Scientist: The target is a DUF4304 domain-containing protein, with this sequence: MPLNGLFDNFVTAVGDQLAGYGFERGEDGPVFRLFSPEGDALIIEVQISDHSSRSEKVFYINVALVLAPKWAWDRQRTGRPDSELPRHHNGMWRRRLGSSGLWGDDQWRIADDGTAAEVSDRVRRHLEAIVPQLLPLLDRAVVLDGTPDILGPGGWLLRAWLLAEQGPTRELKHLLFAERPAHTHNSVPVRTVWNYANSRAAAEVSRRRYDGDGPSRN

The starting minibinder is: MDFYLDRYDRKNLRDAKNELYDRYPRYRDLIDDEFFRQLKSNKGSGGIDVDMFLVEVYDRLEKLIKRRR

The predicted pose of the binder on its target:
């Protein structure tokens, strides 16, 4: 079978497996997305490497968690349409499936029927191992209540973005300006999520005035 | 750093480096070296979200600077 057919069959097999969990394949390439009701997304994306040639496909398998508030903020600041679907590189949490271990940066390679069969089997087993661990991340209570270990030391920032949807609340302020070390309080990541939280509060005030029930201010 | 850096990402990285220079002016060479090392170490992980990258940079630089005291 031609090399491109072997790769296409591999991508189809990945898609068939992921459909069992509810992932859908995008029209824009080998991108598989599973959305929560709030719009958060798990993304699995096959990314072709520049090391590919006529004799072999070399690629990465990217895994990402995209948070709806962060994606909305990113679209707004870059002028992208509200309907644009996220890619793996829009995720705050991003990892790769490794060809020599479960997580890793080493590339996958398909060159013939034998390597295609071996890669398909190993990727299937990797996905069986990791997807059940990722699905709980689409439940915001899981991220908010205990910041799962899989998110790593930066998980507090994912929690901060989820809290920020409710505006600059006491809980968000405590997380950013009491729990975090003082040297981080003016950092770009903290200022960004705090600015987003304030933009939510401003939008809520404007919405109340538009509905006609806001207090007169004169 | 991944191919997906836009102009705001580059601005945020520059602003963060300048903030670290202001906070630790005598450690500018260390900040440059560590900043670029962190960018390279995250290149193969599907790229990195800039805010998540900066969290790691702030943490690691603070530890390195404390050890040099």
């Amino acid at each position: 079978m031609p090399l491109n057919g072997l790769f296409d069959n591999f991508v189809t097999a990945v898609g068939d497996q992921l459909a069992g969990y509810g992932f859908e394949r995008g029209e824009d390439g080998p991108v598989f997305r599973l959305f929560s009701p709030e719009g958060d997304a798990l993304i699995i994306e096959v990314q072709i490497s520049d090391h590919s040639s006529r004799s072999e496909k070399v690629f990465y398998i990217n895994v990402a968690l995209v948070l709806a508030p962060k994606w909305a903020w990113d679209r707004q600041r870059t002028g992208r349409p509200d309907s644009e679907l996220p890619r793996h590189h829009n995720g705050m949490w991003r990892r790769r499936l490794g060809s020599s271990g479960l997580w890793g940066d080493d590339q996958w390679r398909i060159a013939d029927d034998g390597t295609a069969a071996e890669v398909s089997d190993r990727v299937r087993r990797h996905l069986e191992a990791i997807v059940p661990q990722l699905l709980p991340l689409l439940d915001r209570a899981v991220v908010l209540d205990g910041t799962p270990d899989i998110l790593g030391p930066g998980g507090w920032l994912l929690r901060a973005w989820l809290l920020a949807e409710q505006g600059p609340t006491r809980e968000l302020k405590h997380l950013l300006f009491a729990e975090r070390p003082a040297h981080t309080h003016n950092s770009v990541p903290v200022r960004t999520v705090w600015n987003y939280a304030n933009s939510r509060a401003a939008a809520e005030v404007s919405r109340r005035r538009y509905d006609g029930d806001g207090p007169s201010r004169n | 750093m991944d191919f997906y850096l836009d102009r705001y990402d580059r601005k945020n990285l520059r602003d963060a480096k300048n903030e670290l220079y202001d906070r630790y002016p005598r450690y500018r060479d260390l900040i440059d070296d560590e900043f670029f090392r962190q960018l390279k170490s995250n290149k193969g992980s599907g790229g990195i979200d800039v805010d998540m990258f900066l969290v790691e940079v702030y943490d690691r630089l603070e530890k390195l600077i404390k050890r040099r005291r």

Colleague: Every structure and binding effect here is predicted by computation, and none is measured.

Scientist: The first design changes the binder's aspartate 49 to glutamate and valine 55 to alanine. Asp49, in a loop, forms a salt bridge with target Lys70 and touches Met92, while Val55, in helix 3, rests on target Trp156 and Pro189. What do these edits do to predicted affinity?

Colleague: They reduce it sharply, so the start remains the incumbent. No reliable bound structure emerges. The longer acid may misplace its charge, or alanine may leave a hydrophobic gap, but the effects can't be separated.

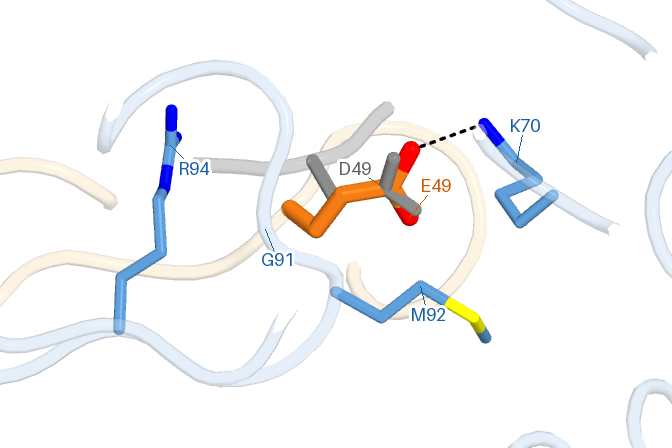
Aspartate 49 to glutamate, with the old side chain gray, the new one orange, and target Lys70, Met92 and Arg94 blue. Each close-up shows one of several predicted models, with close polar atoms joined by dashes; the text counts only contacts that most of the models share.

Scientist: Binder Tyr8, in helix 1, lies against target Arg77. How does tyrosine 8 to aspartate alter the interaction?

Colleague: The modelled interaction is diminished, and the edit is dropped. The binder's placement becomes uncertain. The ring probably gives the arginine a broad surface that a short acid can't replace, despite its complementary charge.

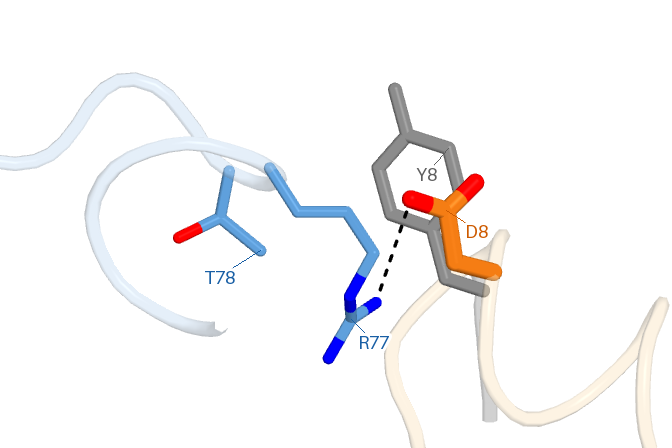
Tyrosine 8 to aspartate, beside target Arg77 and Thr78.

Scientist: Binder Asp51, in helix 3, touches target Pro189. Does aspartate 51 to leucine improve affinity?

Colleague: No, predicted affinity drops steeply, and the incumbent stays. There is no dependable complex to inspect, but leucine may be too bulky or too nonpolar for a spot near target Lys70 and Thr192.

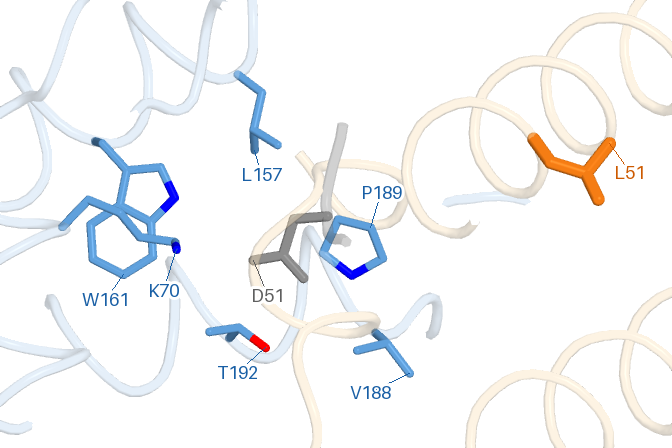
Aspartate 51 to leucine, overlaid on the earlier pose near target Lys70, Pro189 and Thr192.

Scientist: Further along helix 3, binder Tyr58 contacts target Ser187. Does tyrosine 58 to aspartate make the binder less effective?

Colleague: No, it is predicted to be more effective and becomes the incumbent. Asp58 sits against target Thr184 and His185, hydrogen bonding to Asn186 and to the backbone of His185 and Asn186. A small acceptor seems to suit this stretch. Meanwhile, target Arg191 switches its salt bridge from binder Glu19 to Asp15.

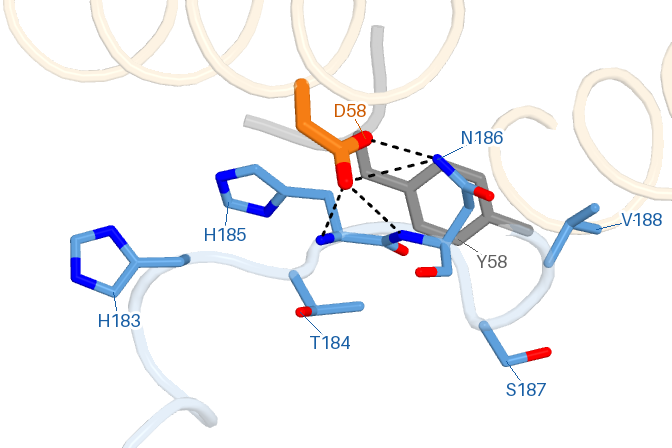
Tyrosine 58 to aspartate, with target Thr184, His185, Asn186 and Ser187.

Scientist: Binder Asp15 makes that bridge from helix 1, and Leu61 in helix 3 touches target His185. Do aspartate 15 to leucine and leucine 61 to arginine make the association less stable?

Colleague: Yes, far less stable in the prediction, so neither is kept. The binder finds no convincing placement. Either losing the bridge or putting a charge at a packing contact could be responsible.

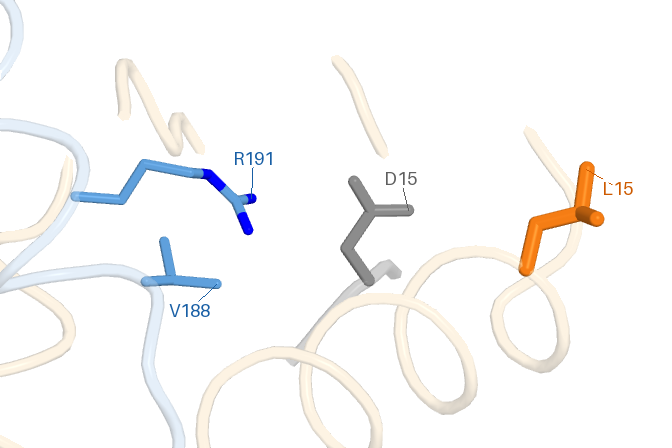
Aspartate 15 to leucine, overlaid on the earlier pose near target Val188 and Arg191.

Scientist: Binder Ser41, in helix 2, has no consistent target contact. What does serine 41 to arginine do to affinity?

Colleague: It raises predicted affinity, and the edit is carried forward. Arg41 forms a salt bridge with Asp105 in a target loop. Its long, positive side chain apparently reaches an acid that serine leaves unused.

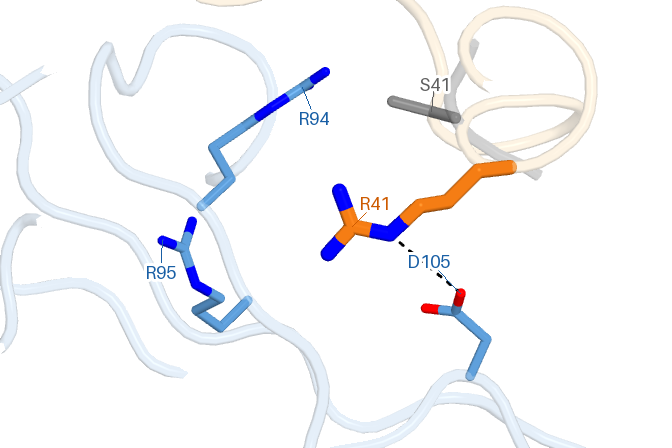
Serine 41 to arginine, with target Arg94, Arg95 and Asp105.

Scientist: Binder Glu19, in helix 1, now hydrogen bonds to the side chain and backbone of target Ser187. How does glutamate 19 to alanine alter the interaction?

Colleague: The computed interaction is greatly diminished, so Glu19 stays. No trustworthy complex forms in the model. A methyl group can't make those hydrogen bonds, which may help secure this helix.

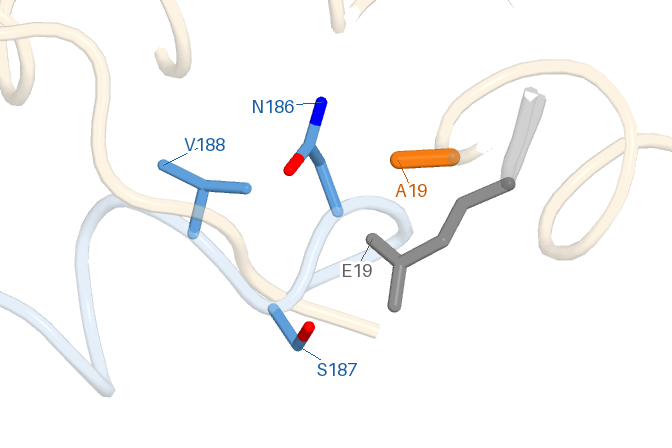
Glutamate 19 to alanine, overlaid on the earlier pose near target Asn186, Ser187 and Val188.

Scientist: Binder Glu62, in helix 3, lies against target His185 and hydrogen bonds to it. Does glutamate 62 to leucine improve affinity?

Colleague: No, expected affinity falls a long way, and the edit is discarded. Leucine still touches the histidine but loses the hydrogen bond, suggesting that packing alone is insufficient here. Binder Asp9 also loses its salt bridge with target Arg77.

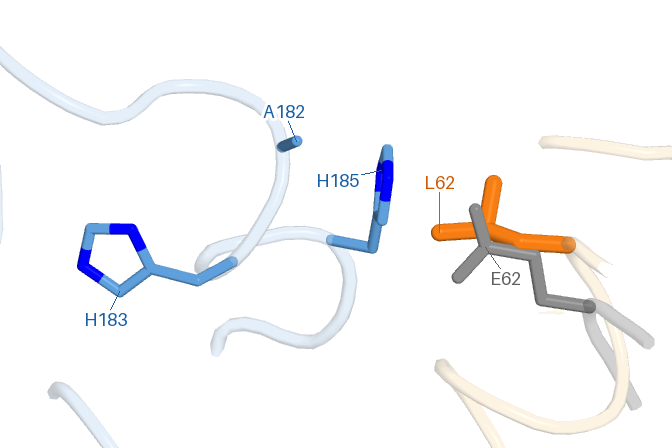
Glutamate 62 to leucine, beside target His183 and His185.

Scientist: Binder Asn12, in helix 1, touches target Val188, while Asp58 contacts target His185 and the Asn186 backbone. Do asparagine 12 to glutamine and aspartate 58 to tyrosine make binding less effective?

Colleague: No, modelled binding is more effective, and both edits enter the incumbent. Gln12 keeps the Val188 contact, while the restored Tyr58 has no steady partner. Binder Arg23 moves from target His185 to His183, and binder Arg41 gains a backbone hydrogen bond with target Arg96. The edited residues' own contacts don't explain the gain, and neither edit earns the credit alone.

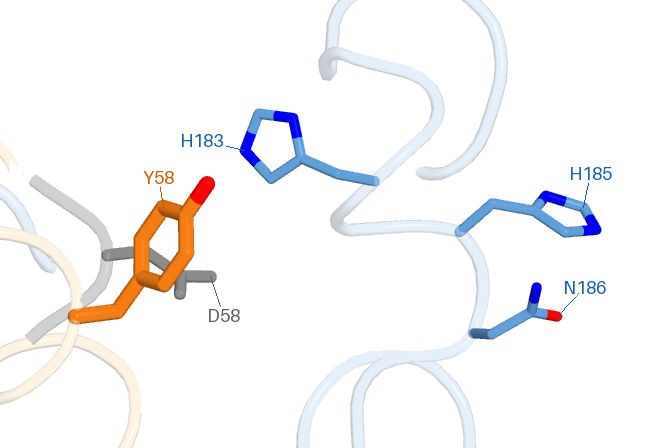
Aspartate 58 to tyrosine, with target His183, His185 and Asn186.

Scientist: Binder Asp15 now lacks a steady contact. Binder Asp51 pairs with target Lys70, touches Pro189 and Thr192, and hydrogen bonds to the latter. Do aspartate 15 to glutamate and aspartate 51 to asparagine destabilize the association?

Colleague: No, it is predicted to become more stable, making this the incumbent. Asn51 gives up the salt bridge but keeps the other contacts. Binder Glu15 and Glu19 both pair with target Arg191, and binder Gln12 hydrogen bonds to target Thr192. Glutamate's extra reach may help, though neither edit is tested alone.

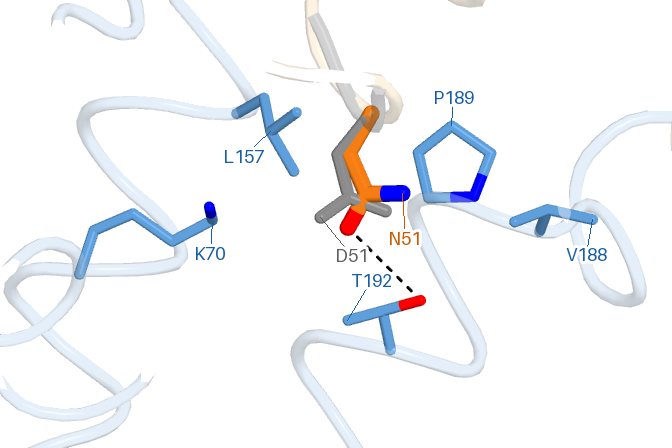
Aspartate 51 to asparagine, with target Lys70, Pro189 and Thr192.

Scientist: Binder Ala16, in helix 1, grazes target Val188, and binder Gly46, in the loop, grazes target His89. What do alanine 16 to leucine and glycine 46 to threonine do to affinity?

Colleague: They greatly reduce computed affinity, and both are dropped. The bound arrangement is unresolved. Leucine may crowd the interface, or threonine may restrict a loop that relies on glycine's flexibility.

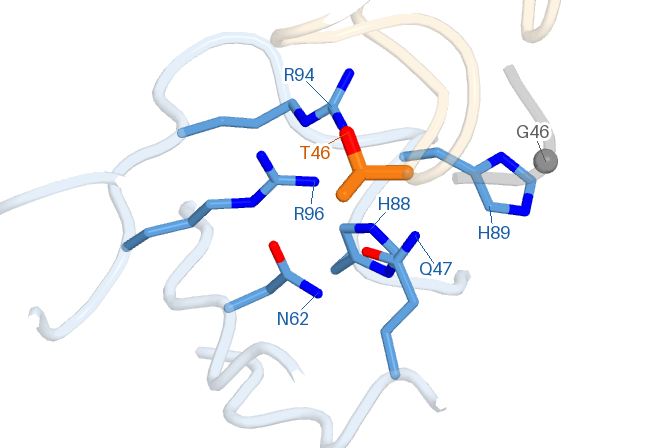
Glycine 46 to threonine, overlaid on the earlier pose near target His88, His89 and Arg94.

Scientist: Binder Tyr8 still rests on target Arg77, and Leu54 in helix 3 on target Val188 and Pro189. How do tyrosine 8 to phenylalanine and leucine 54 to isoleucine alter the interaction?

Colleague: They leave the predicted interaction about the same, so the incumbent stands. Both residues keep those contacts, and Phe8 adds target Trp73. This suggests that the ring matters more than the hydroxyl at position 8, and that position 54 tolerates a similarly sized aliphatic group.

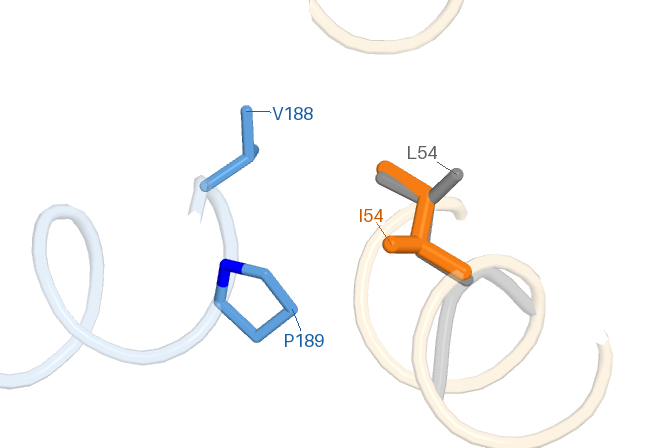
Leucine 54 to isoleucine, beside target Val188 and Pro189.

Scientist: Binder Ile48, in the loop, only brushes target His89 and Arg94. Does isoleucine 48 to tyrosine improve affinity when combined with leucine 54 to phenylalanine at the target's Val188 and Pro189 patch?

Colleague: No, modelled affinity drops heavily, and neither is retained. Tyr48 remains a marginal contact, while Phe54 loses Val188. Binder Arg23 and Glu62 also lose hydrogen bonds to target His183. The ring at 54 may fit poorly, although Tyr48 could contribute.

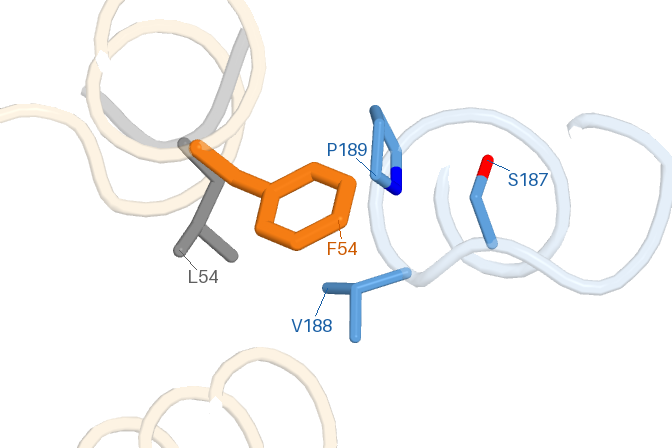
Leucine 54 to phenylalanine, with target Ser187, Val188 and Pro189.

Scientist: At that same light contact with target His89 and Arg94, does isoleucine 48 to valine make the binder less effective?

Colleague: No, it is predicted to be about equally effective, and the incumbent keeps Ile48. Valine brushes the same residues, so the extra carbon probably contributes little.

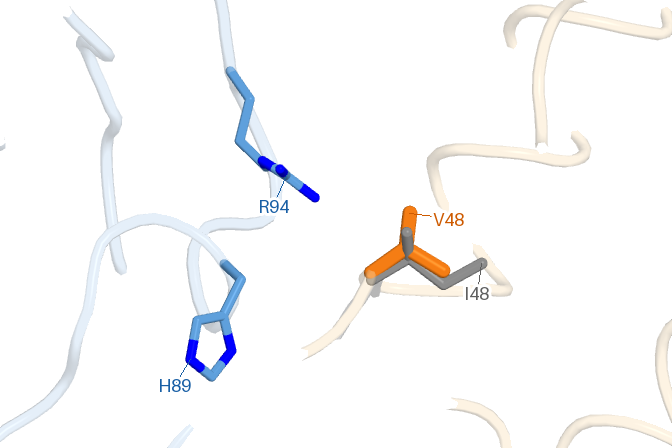
Isoleucine 48 to valine, beside target His89 and Arg94.

Scientist: Binder Arg41 pairs with target Asp105 and has a backbone hydrogen bond with Arg96. Binder Asp49 contacts target Lys70 and Met92, close to the like-charged Asp74. Do arginine 41 to isoleucine and aspartate 49 to glycine make the association less stable?

Colleague: Yes, computed stability is much lower, so the incumbent holds. The binder shifts, with Ile41 just skimming target Asp105 and Gly49 skimming target Gly91, Met92 and Arg94. Losing the salt bridges likely outweighs any relief from repulsion.

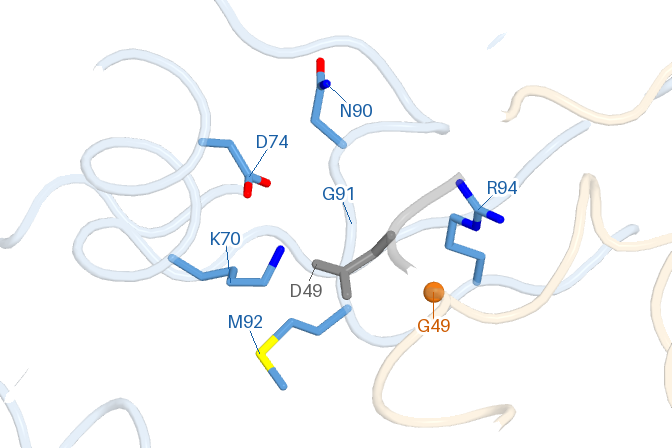
Aspartate 49 to glycine, with target Lys70, Asp74 and Met92.

Scientist: Binder Glu19 currently pairs with target Arg191. What does glutamate 19 to asparagine do to affinity?

Colleague: It cuts predicted affinity severely, and the edit is set aside. The model can't place the binder with confidence. Together with the alanine result, this suggests that the position needs glutamate's reach, its charge, or both.

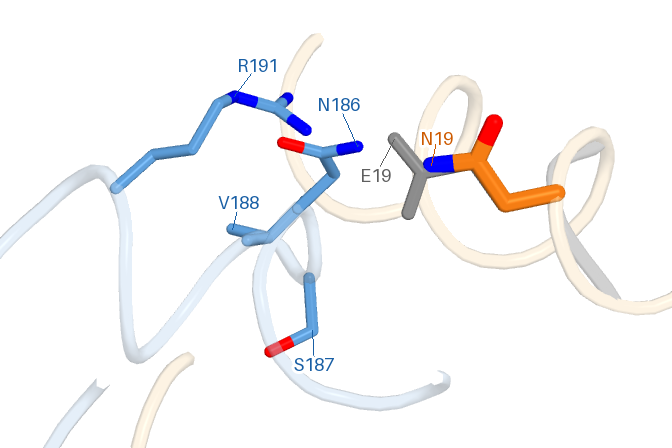
Glutamate 19 to asparagine, overlaid on the earlier pose near target Ser187 and Arg191.

Scientist: Binder Asp49 contacts target Lys70 and Met92, while binder Asn51 touches target Pro189 and hydrogen bonds to Thr192. How do aspartate 49 to glutamine and asparagine 51 to valine alter the interaction?

Colleague: The modelled interaction is much weaker, and neither is carried forward. No clear binding position emerges. Glutamine lacks the charge for the salt bridge and valine's side chain can't hydrogen bond, so either could be responsible.

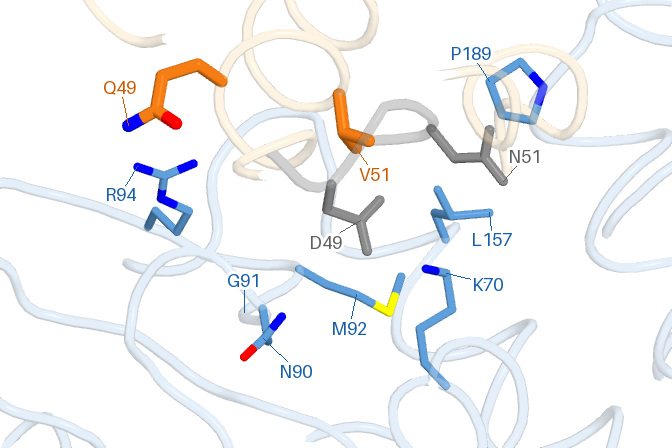
Aspartate 49 to glutamine and asparagine 51 to valine, overlaid on the earlier pose near target Lys70, Met92 and Pro189.

Scientist: Binder Gly46 makes only slight contact with target His89. Does glycine 46 to lysine make binding less effective?

Colleague: Yes, far less effective by prediction, so glycine stays. Lys46 finds no steady partner and the binder shifts. Binder Arg41 and Asn42 lose hydrogen bonds with target Arg96 and Arg94, respectively, and binder Met52 leaves target Leu158. The loop probably needs glycine's small size or backbone freedom, which also fits the threonine design.

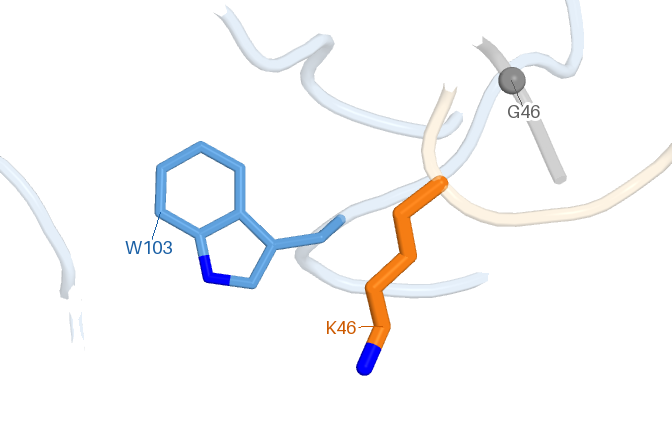
Glycine 46 to lysine near target Trp103, with the old binder overlaid on the new pose.

Scientist: Which design is best overall?

Colleague: The one carrying asparagine 12 to glutamine, aspartate 15 to glutamate, serine 41 to arginine and aspartate 51 to asparagine. It is predicted to bind far better than the start, with a confidently modelled interface.

Its sequence is: MDFYLDRYDRKQLREAKNELYDRYPRYRDLIDDEFFRQLKRNKGSGGIDVNMFLVEVYDRLEKLIKRRR

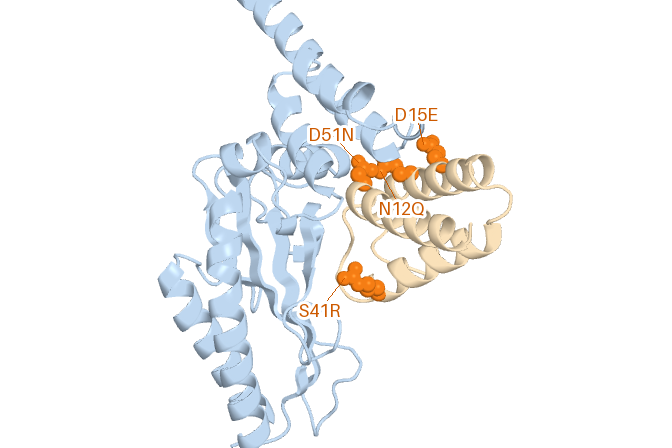
The whole final complex, with the target pale blue, the binder pale orange and side chains that differ from the start as orange spheres.

Scientist: What does this target want from a binder?

Colleague: The predictions favor complementary charges around a hydrophobic patch. Binder Asp6 and Asp9 pair with target Arg77, binder Glu15 and Glu19 with target Arg191, binder Asp49 with target Lys70, and binder Arg41 with target Asp105. In the patch, binder Met52 lies against target Met92, Leu157 and Leu158, while binder Leu54 and Val55 cover target Val188, Pro189 and Trp156.

Elsewhere on the binder, they favor an aromatic ring at 8, glycine at 46, a small polar residue at 51 and a hydrogen-bonding glutamate at 62. Position 58 seems to depend on context, since both aspartate and tyrosine appear in improved designs.

They argue against a short acid at 8, short neutral replacements for Glu19, lysine at 46 and leucine at 51 or 62. Replacing Asp49, enlarging Leu54 or shrinking Val55 also looks risky, though that evidence comes only from paired edits.